Designing a minibinder for a PqqD family protein

The target is a bacterial PqqD family protein.

Target sequence: MLSSKEAAPMYGSLSLSTRLQIPEGVVHRDLEGELVLLNLDTGIYFGLDPVGTRIWHLLETGRTLSQVVSMLLEEYDVTEAQGRQDLERFIGQMLEKGLIAIANETVS

Starting binder: EEEEEEEEKAGGKKRYRPASIQELSPKEFLQKLLKKRGGITEEEFEEALKKMEEAEKDEDEDDIRSYRKSNFEYMFDVIEEKAKRKAAAQ

Modelled complex:
Amino acid sequence: MLSSKEAAPMYGSLSLSTRLQIPEGVVHRDLEGELVLLNLDTGIYFGLDPVGTRIWHLLETGRTLSQVVSMLLEEYDVTEAQGRQDLERFIGQMLEKGLIAIANETVS
Amino acid sequence: EEEEEEEEKAGGKKRYRPASIQELSPKEFLQKLLKKRGGITEEEFEEALKKMEEAEKDEDEDDIRSYRKSNFEYMFDVIEEKAKRKAAAQ
Repeated sequence: MLSSKEAAPMYGSLSLSTRLQIPEGVVHRDLEGELVLLNLDTGIYFGLDPVGTRIWHLLETGRTLSQVVSMLLEEYDVTEAQGRQDLERFIGQMLEKGLIAIANETVS
Repeated sequence: EEEEEEEEKAGGKKRYRPASIQELSPKEFLQKLLKKRGGITEEEFEEALKKMEEAEKDEDEDDIRSYRKSNFEYMFDVIEEKAKRKAAAQ
């Protein structure tokens, strides 16, 4: 951790320091570069497009939201502002659908 | 003169689209598996769809979680086994 100063800036409702985890009740398999997810508790299947699949894998490996944004800027033709906004929306959707969870919430 | 069409392949960086998530019905899920190279046959599709629909009607939550997981993993195991056979035949 390069900085241990208090909270990072908030991204809408999420901090860059927020940790996310994959719930045990979610199973997944990769189908030709697009992830298929199943929430075992609801029985609802979900498909992620290639960008969403990339984001999910980055989160699975423990990348922070800041790191995810940086990697999107390197791989895709997108501005930082747009990438951050889209990431926040996507994470919110994933949280709402029970496909990821906040591991250890820190409020600043 | 006018509208530019979106181009799919960009030289340096990939074309950006906002990440999206799509809720899939069991039928839509199985259709993705049917379209995959070395995927399930139409007969396997119909059998899997029937089993998934019957499981959703008959089981309580604890049993249904197990059935959902097993069905999901089975379908991908089938695809993987077919891919192995196809590769070995080449």

All structures and outcomes here are computed predictions, not measurements.

Q: How would predicted binding shift if the binder took on Ala19 to Glu?

A: Probably not at all, so the baseline stays. This loop alanine touches target Val51 and Phe90. Glutamate adds Ile55 and a hydrogen bond to the Leu87 backbone, but sits near the like-charged Asp86, which may cancel the gain.

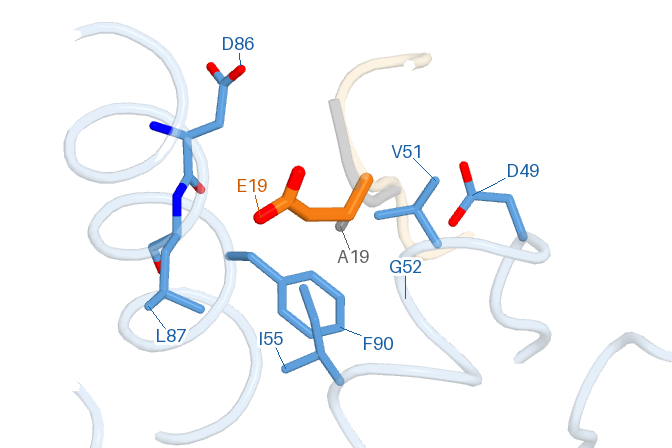
Ala19 to Glu near Val51, Asp86 and Phe90, with the old side chain gray, the new one orange and target residues blue. Throughout, dashed lines are the polar contacts of just the one model drawn; the text follows the consensus of the predictions, so the two can differ.

Q: Would a binder with Lys36 to Arg be expected to beat the baseline?

A: Most likely, yes, and it becomes the baseline. Both loop side chains rest against target Leu31 and Glu32, but arginine adds a salt bridge to Glu32. Its broad charged tip probably meets the carboxylate more easily.

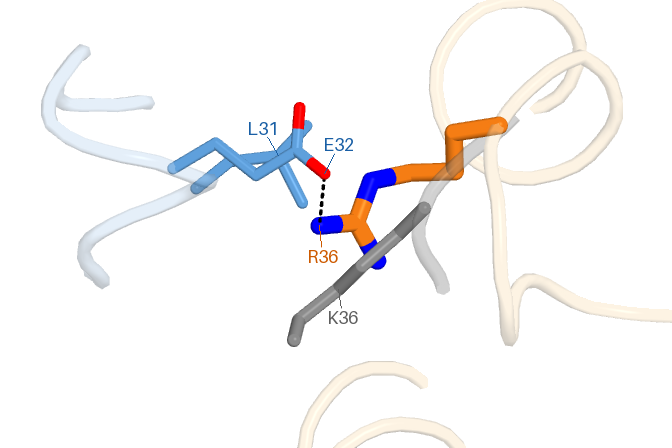
Lys36 to Arg beside target Leu31 and Glu32.

Q: Are binder swaps Arg17 to Tyr, Arg65 to Lys and Lys69 to Glu together enhancing, neutral or detrimental for predicted affinity?

A: Detrimental. Position 17 still only grazes target Val51. In the third helix, position 65 keeps its salt bridge to target Asp41, and 69 stays against Val27 and Leu40. These contacts don't explain the loss.

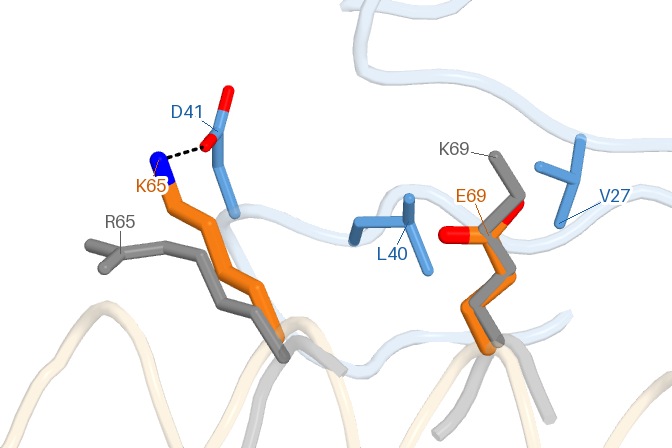
Arg65 to Lys and Lys69 to Glu near target Val27, Leu40 and Asp41.

Q: What happens to modelled binding with Glu6 to Arg, Lys13 to Glu and Tyr16 to Val in the binder?

A: It likely weakens. Position 6 has no steady contact either way. Lys13 lay along target Glu74 through Asp77 and hydrogen-bonded to the Leu73 backbone; glutamate keeps only Asp77, a like charge. Valine loses the tyrosine's contacts with target Tyr76, Val78 and Asp86. Either loss could matter.

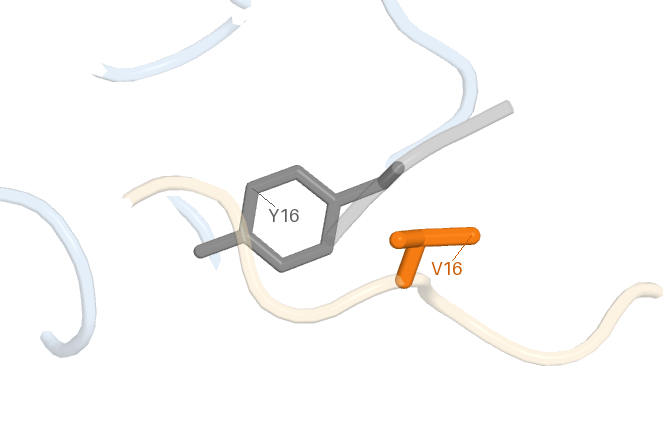
Tyr16 to Val, with the old binder laid onto the new pose and no target residue close enough to draw.

Q: Suppose the binder carried Glu6 to Ala, Arg65 to Ala and Phe76 to Leu. Would it be predicted to win?

A: Probably not; it would fall short. Position 6 remains out of contact, Ala65 cannot form the salt bridge to target Asp41, and Leu76 keeps target Arg29 and Leu31 but misses Val36. Both third-helix swaps are plausible causes.

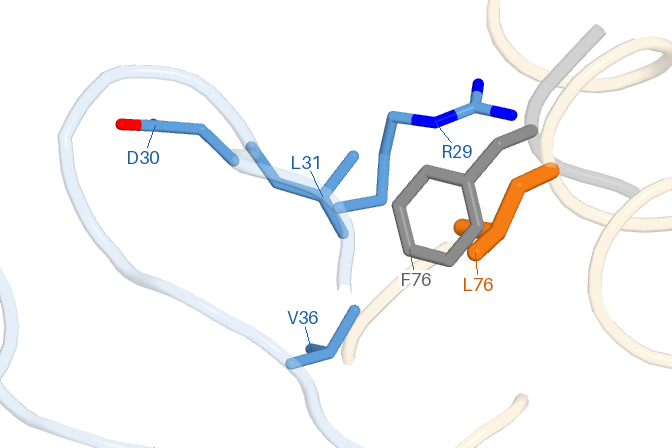
Phe76 to Leu near target Arg29, Leu31 and Val36.

Q: How should we classify the predicted effect of binder swaps Arg17 to Leu, Ile21 to Thr and Leu33 to Met?

A: Detrimental. Ile21, on the binder's strand, sits among target Phe46, Leu48, Gln93 and Lys97. Threonine shifts to Leu48, Phe90 and Met94, and may be too polar for that greasy site. Met33 mostly loses target Leu31, while position 17 stays marginal.

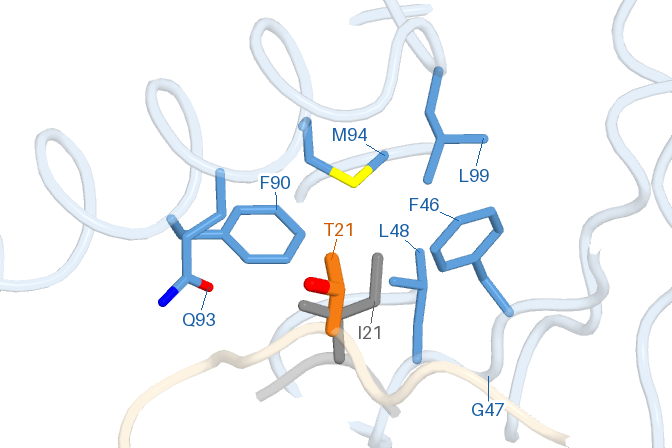
Ile21 to Thr among target Phe46, Leu48, Phe90 and Met94.

Q: How would predicted binding respond to Phe29 to Met in the binder's first helix?

A: It would likely weaken. Both side chains touch target Val36 and Tyr45, so the partners alone don't explain it. A rigid ring may fit that surface better than a flexible chain.

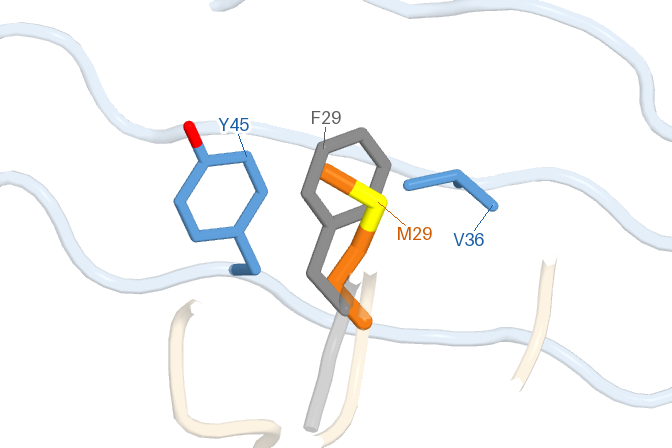
Phe29 to Met against target Val36 and Tyr45.

Q: Would a binder with Glu6 to Gln, Lys13 to Glu and Phe72 to Arg outdo the baseline in the model?

A: No, it would probably fall far short. Phe72, in the third helix, covers target Val27, His28, Arg29, Val36, Leu38 and Tyr45. Arginine retains just Leu38 and a hydrogen bond to Tyr45, and its charge probably suits this largely hydrophobic patch poorly. Glu13 again approaches target Asp77, so blame may be shared. Position 6 stays clear.

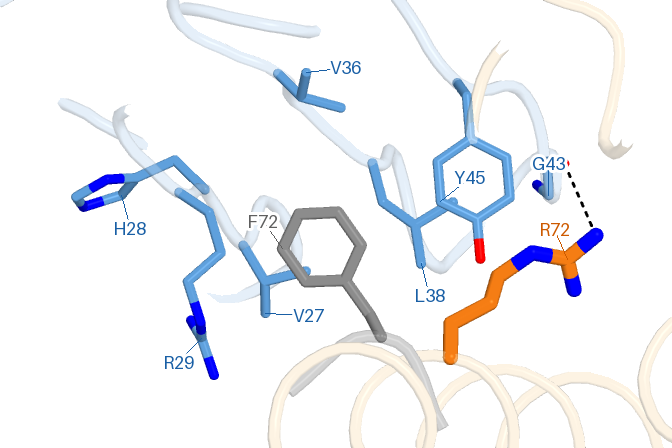
Phe72 to Arg near target Val27, Val36, Leu38 and Tyr45.

Q: For predicted affinity, are binder swaps Arg15 to Trp, Ile21 to Tyr and Phe76 to Leu enhancing, neutral or detrimental?

A: Detrimental. Position 15 only brushes target Tyr76 either way. Tyr21 trades target Leu48 for Met94, and Leu76 again misses target Val36. Either could mean a poorer hydrophobic fit.

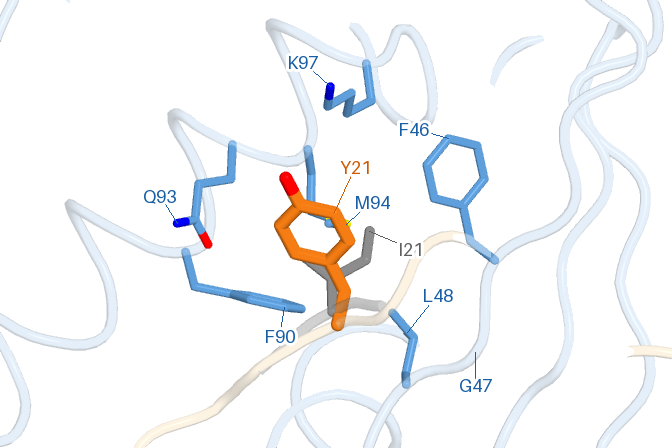
Ile21 to Tyr among target Phe46, Leu48, Met94 and Lys97.

Q: Where does modelled binding go with Lys14 to Arg in the binder?

A: Probably nowhere, and the baseline stands. This loop position makes backbone hydrogen bonds with target Glu75 and Asp77 and leans on Tyr76. Arginine preserves all of that.

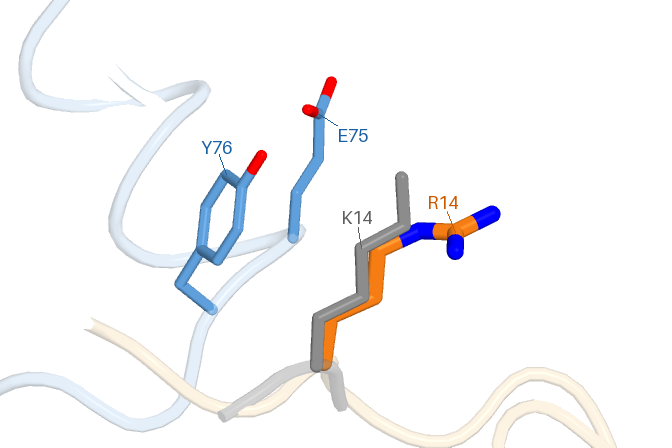
Lys14 to Arg beside target Glu75 and Tyr76.

Q: If Gln22 to Val were built into the binder, would we expect tighter binding?

A: Probably not; the two would be even. This strand residue pairs with target Gly47 backbone to backbone, which valine does too.

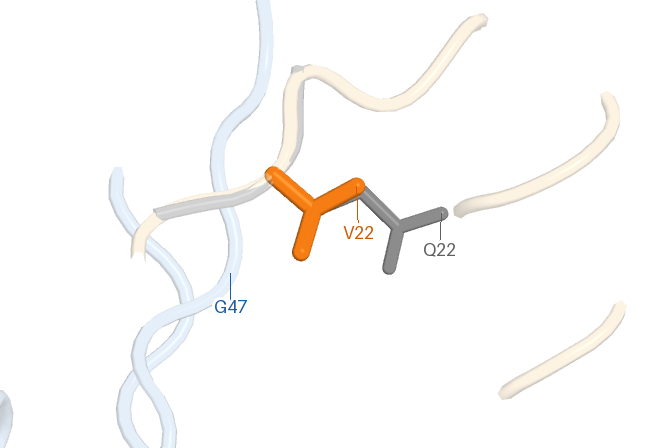
Gln22 to Val beside target Gly47.

Q: What is the predicted verdict on binder swaps Lys13 to Tyr, Tyr16 to Asn and Phe29 to Met?

A: Detrimental. Tyr13 only skims the target, Asn16 has no steady contact, and binder Lys14 loses its backbone bonds, suggesting the loop has lifted away. Met29, already unfavorable alone, loses target Val36 here.

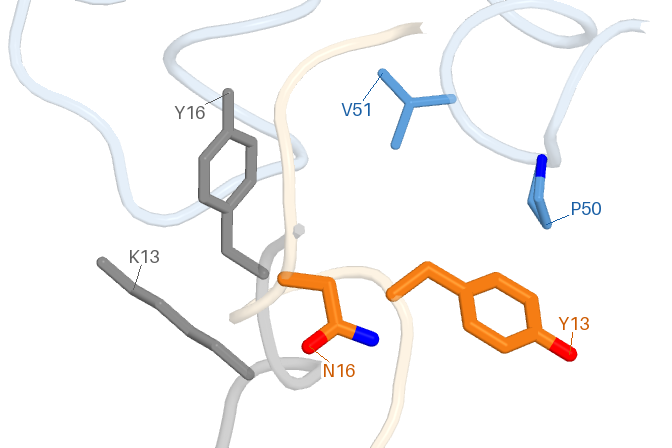
Lys13 to Tyr and Tyr16 to Asn near target Pro50 and Val51, with the old binder laid onto the new pose.

Q: How would predicted binding shift with Glu8 to Gln, Tyr16 to Gln and Ser20 to Ala in the binder?

A: It would probably hold level, leaving the baseline unchanged. Position 8 has no steady contact, and Ala20 loses a side-chain hydrogen bond to target Asp49 but keeps the backbone ones. Gln16 retains only target Val78, so a ring there seems dispensable, at least with Lys13 intact.

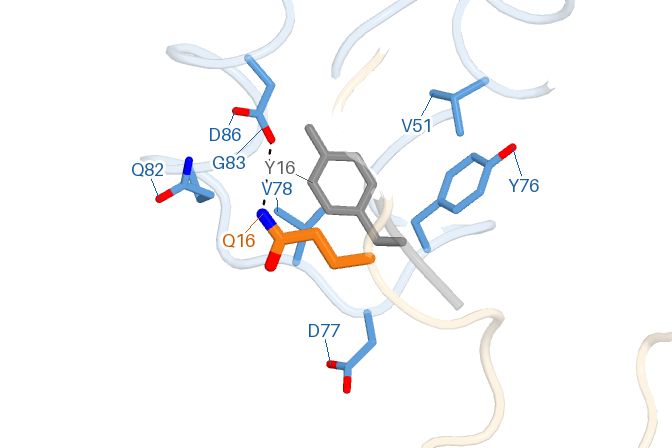
Tyr16 to Gln near target Tyr76, Val78 and Asp86.

Q: Would a binder carrying Lys14 to Arg, Ala19 to Pro and Arg65 to Lys be predicted to beat the baseline?

A: Most likely, yes, and all three swaps carry forward. Arg14 keeps its backbone bonds, and Lys65 keeps the salt bridge to target Asp41. Pro19 adds target Ile55 and Asp86 to Val51 and Phe90, much as glutamate did, but without the charge. Proline may also stiffen the loop, though its contribution is not isolated.

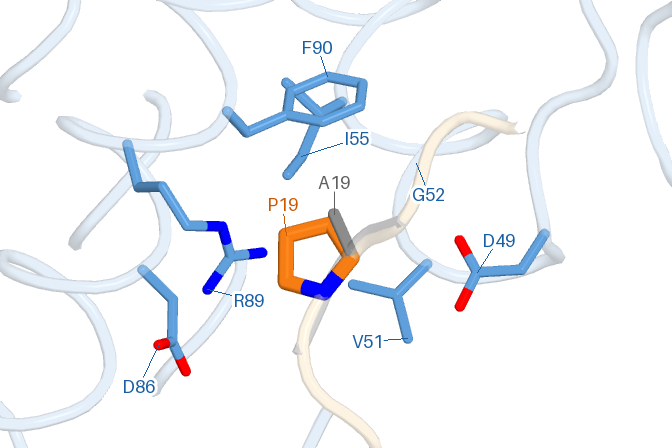
Ala19 to Pro among target Val51, Ile55, Asp86 and Phe90.

Q: Is the binder swap Gln22 to Arg enhancing, neutral or detrimental for computed affinity?

A: Neutral, so it is not kept. The backbone bond to target Gly47 persists, as with valine, suggesting this side chain matters little.

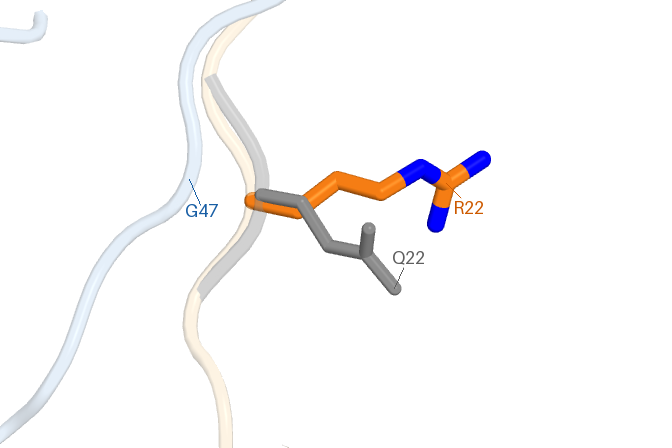
Gln22 to Arg beside target Gly47.

Q: What do binder swaps Lys32 to Phe, Arg37 to Leu and Phe76 to Val do to predicted binding?

A: They likely weaken it sharply. Phe32, in the first helix, gains target Val36, and position 37 stays marginal. However, Val76 loses target Leu31 and Val36, and binder Arg36 exchanges its Glu32 salt bridge for one with target Glu34. Valine may be too short, but the swaps cannot be separated.

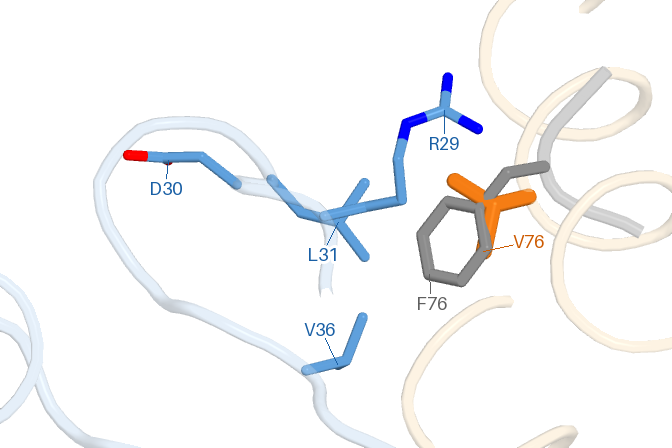
Phe76 to Val near target Arg29, Leu31 and Val36.

Q: Assuming a binder with Glu3 to Ala, Tyr16 to Phe and Lys32 to Phe, would the model prefer it?

A: No, it would probably fall far short. Position 3 has no steady contact. Phe16 gives up the hydroxyl bond to target Asp86 but gains Val51. Phe32 settles on target Leu31 and Val36 while binder Leu33 loses Leu31. Phe32 features in both of these latest steep drops and may crowd its neighbors, though the contacts hardly explain such a loss.

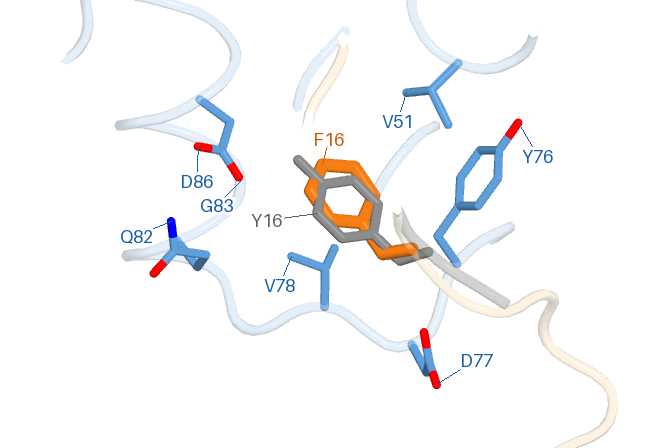
Tyr16 to Phe near target Val51, Tyr76, Val78 and Asp86.

Q: How would you classify binder swaps Tyr16 to Phe, Ser20 to Gln and Pro26 to Leu for predicted affinity?

A: Enhancing, and all three are kept. Phe16 lies against target Val51, Tyr76, Val78 and Asp86, Gln20 adds side-chain contact with Asp49, and Leu26 takes over proline's place on Tyr45. Snugger packing may be responsible, but no swap can claim the credit. The result does suggest that Phe16 alone did not cause the previous round's drop.

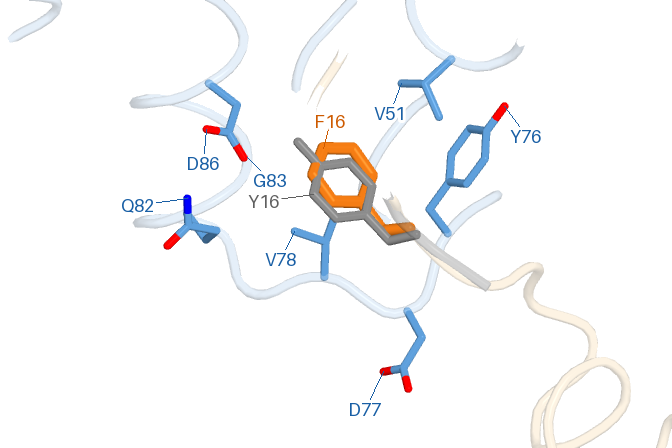
Tyr16 to Phe among target Val51, Tyr76, Val78 and Asp86.

That round gives the best design, predicted with a confident interface to bind far better than the start: EEEEEEEEKAGGKRRFRPPQIQELSLKEFLQKLLKRRGGITEEEFEEALKKMEEAEKDEDEDDIKSYRKSNFEYMFDVIEEKAKRKAAAQ

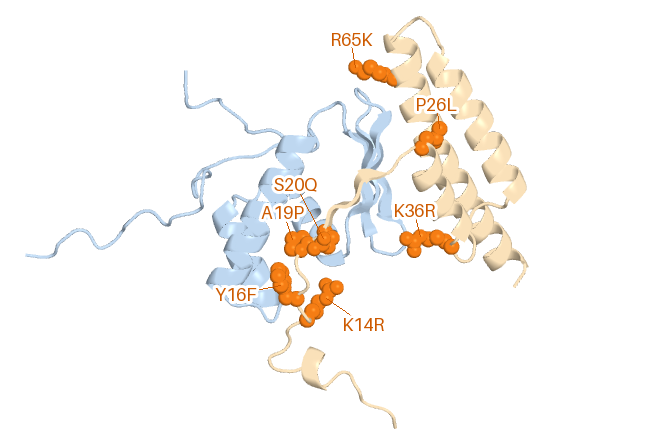
The final complex, with the target pale blue, the binder pale orange and side chains that differ from the start as orange spheres.

What does this target want? The predictions favor a binder strand whose backbone, at positions 20, 22 and 24, pairs with target Asp49, Gly47 and Tyr45, with freedom in the side chain at 22. They favor hydrophobic residues around it: Phe16 and Pro19 by target Val51, Ile21 by Phe46 and Leu48, and Phe29, Phe72 and Phe76 over the surface around Val36. Positive side chains suit the acidic loops, with binder Lys13 along target Glu74 through Asp77, Arg36 at Glu32 and Lys65 at Asp41.

The predictions discourage methionine at binder position 29. Less certainly, since these swaps came in groups, they discourage replacing Lys13 or Ile21, putting a charge at 72, shrinking Phe76, or placing phenylalanine at 32.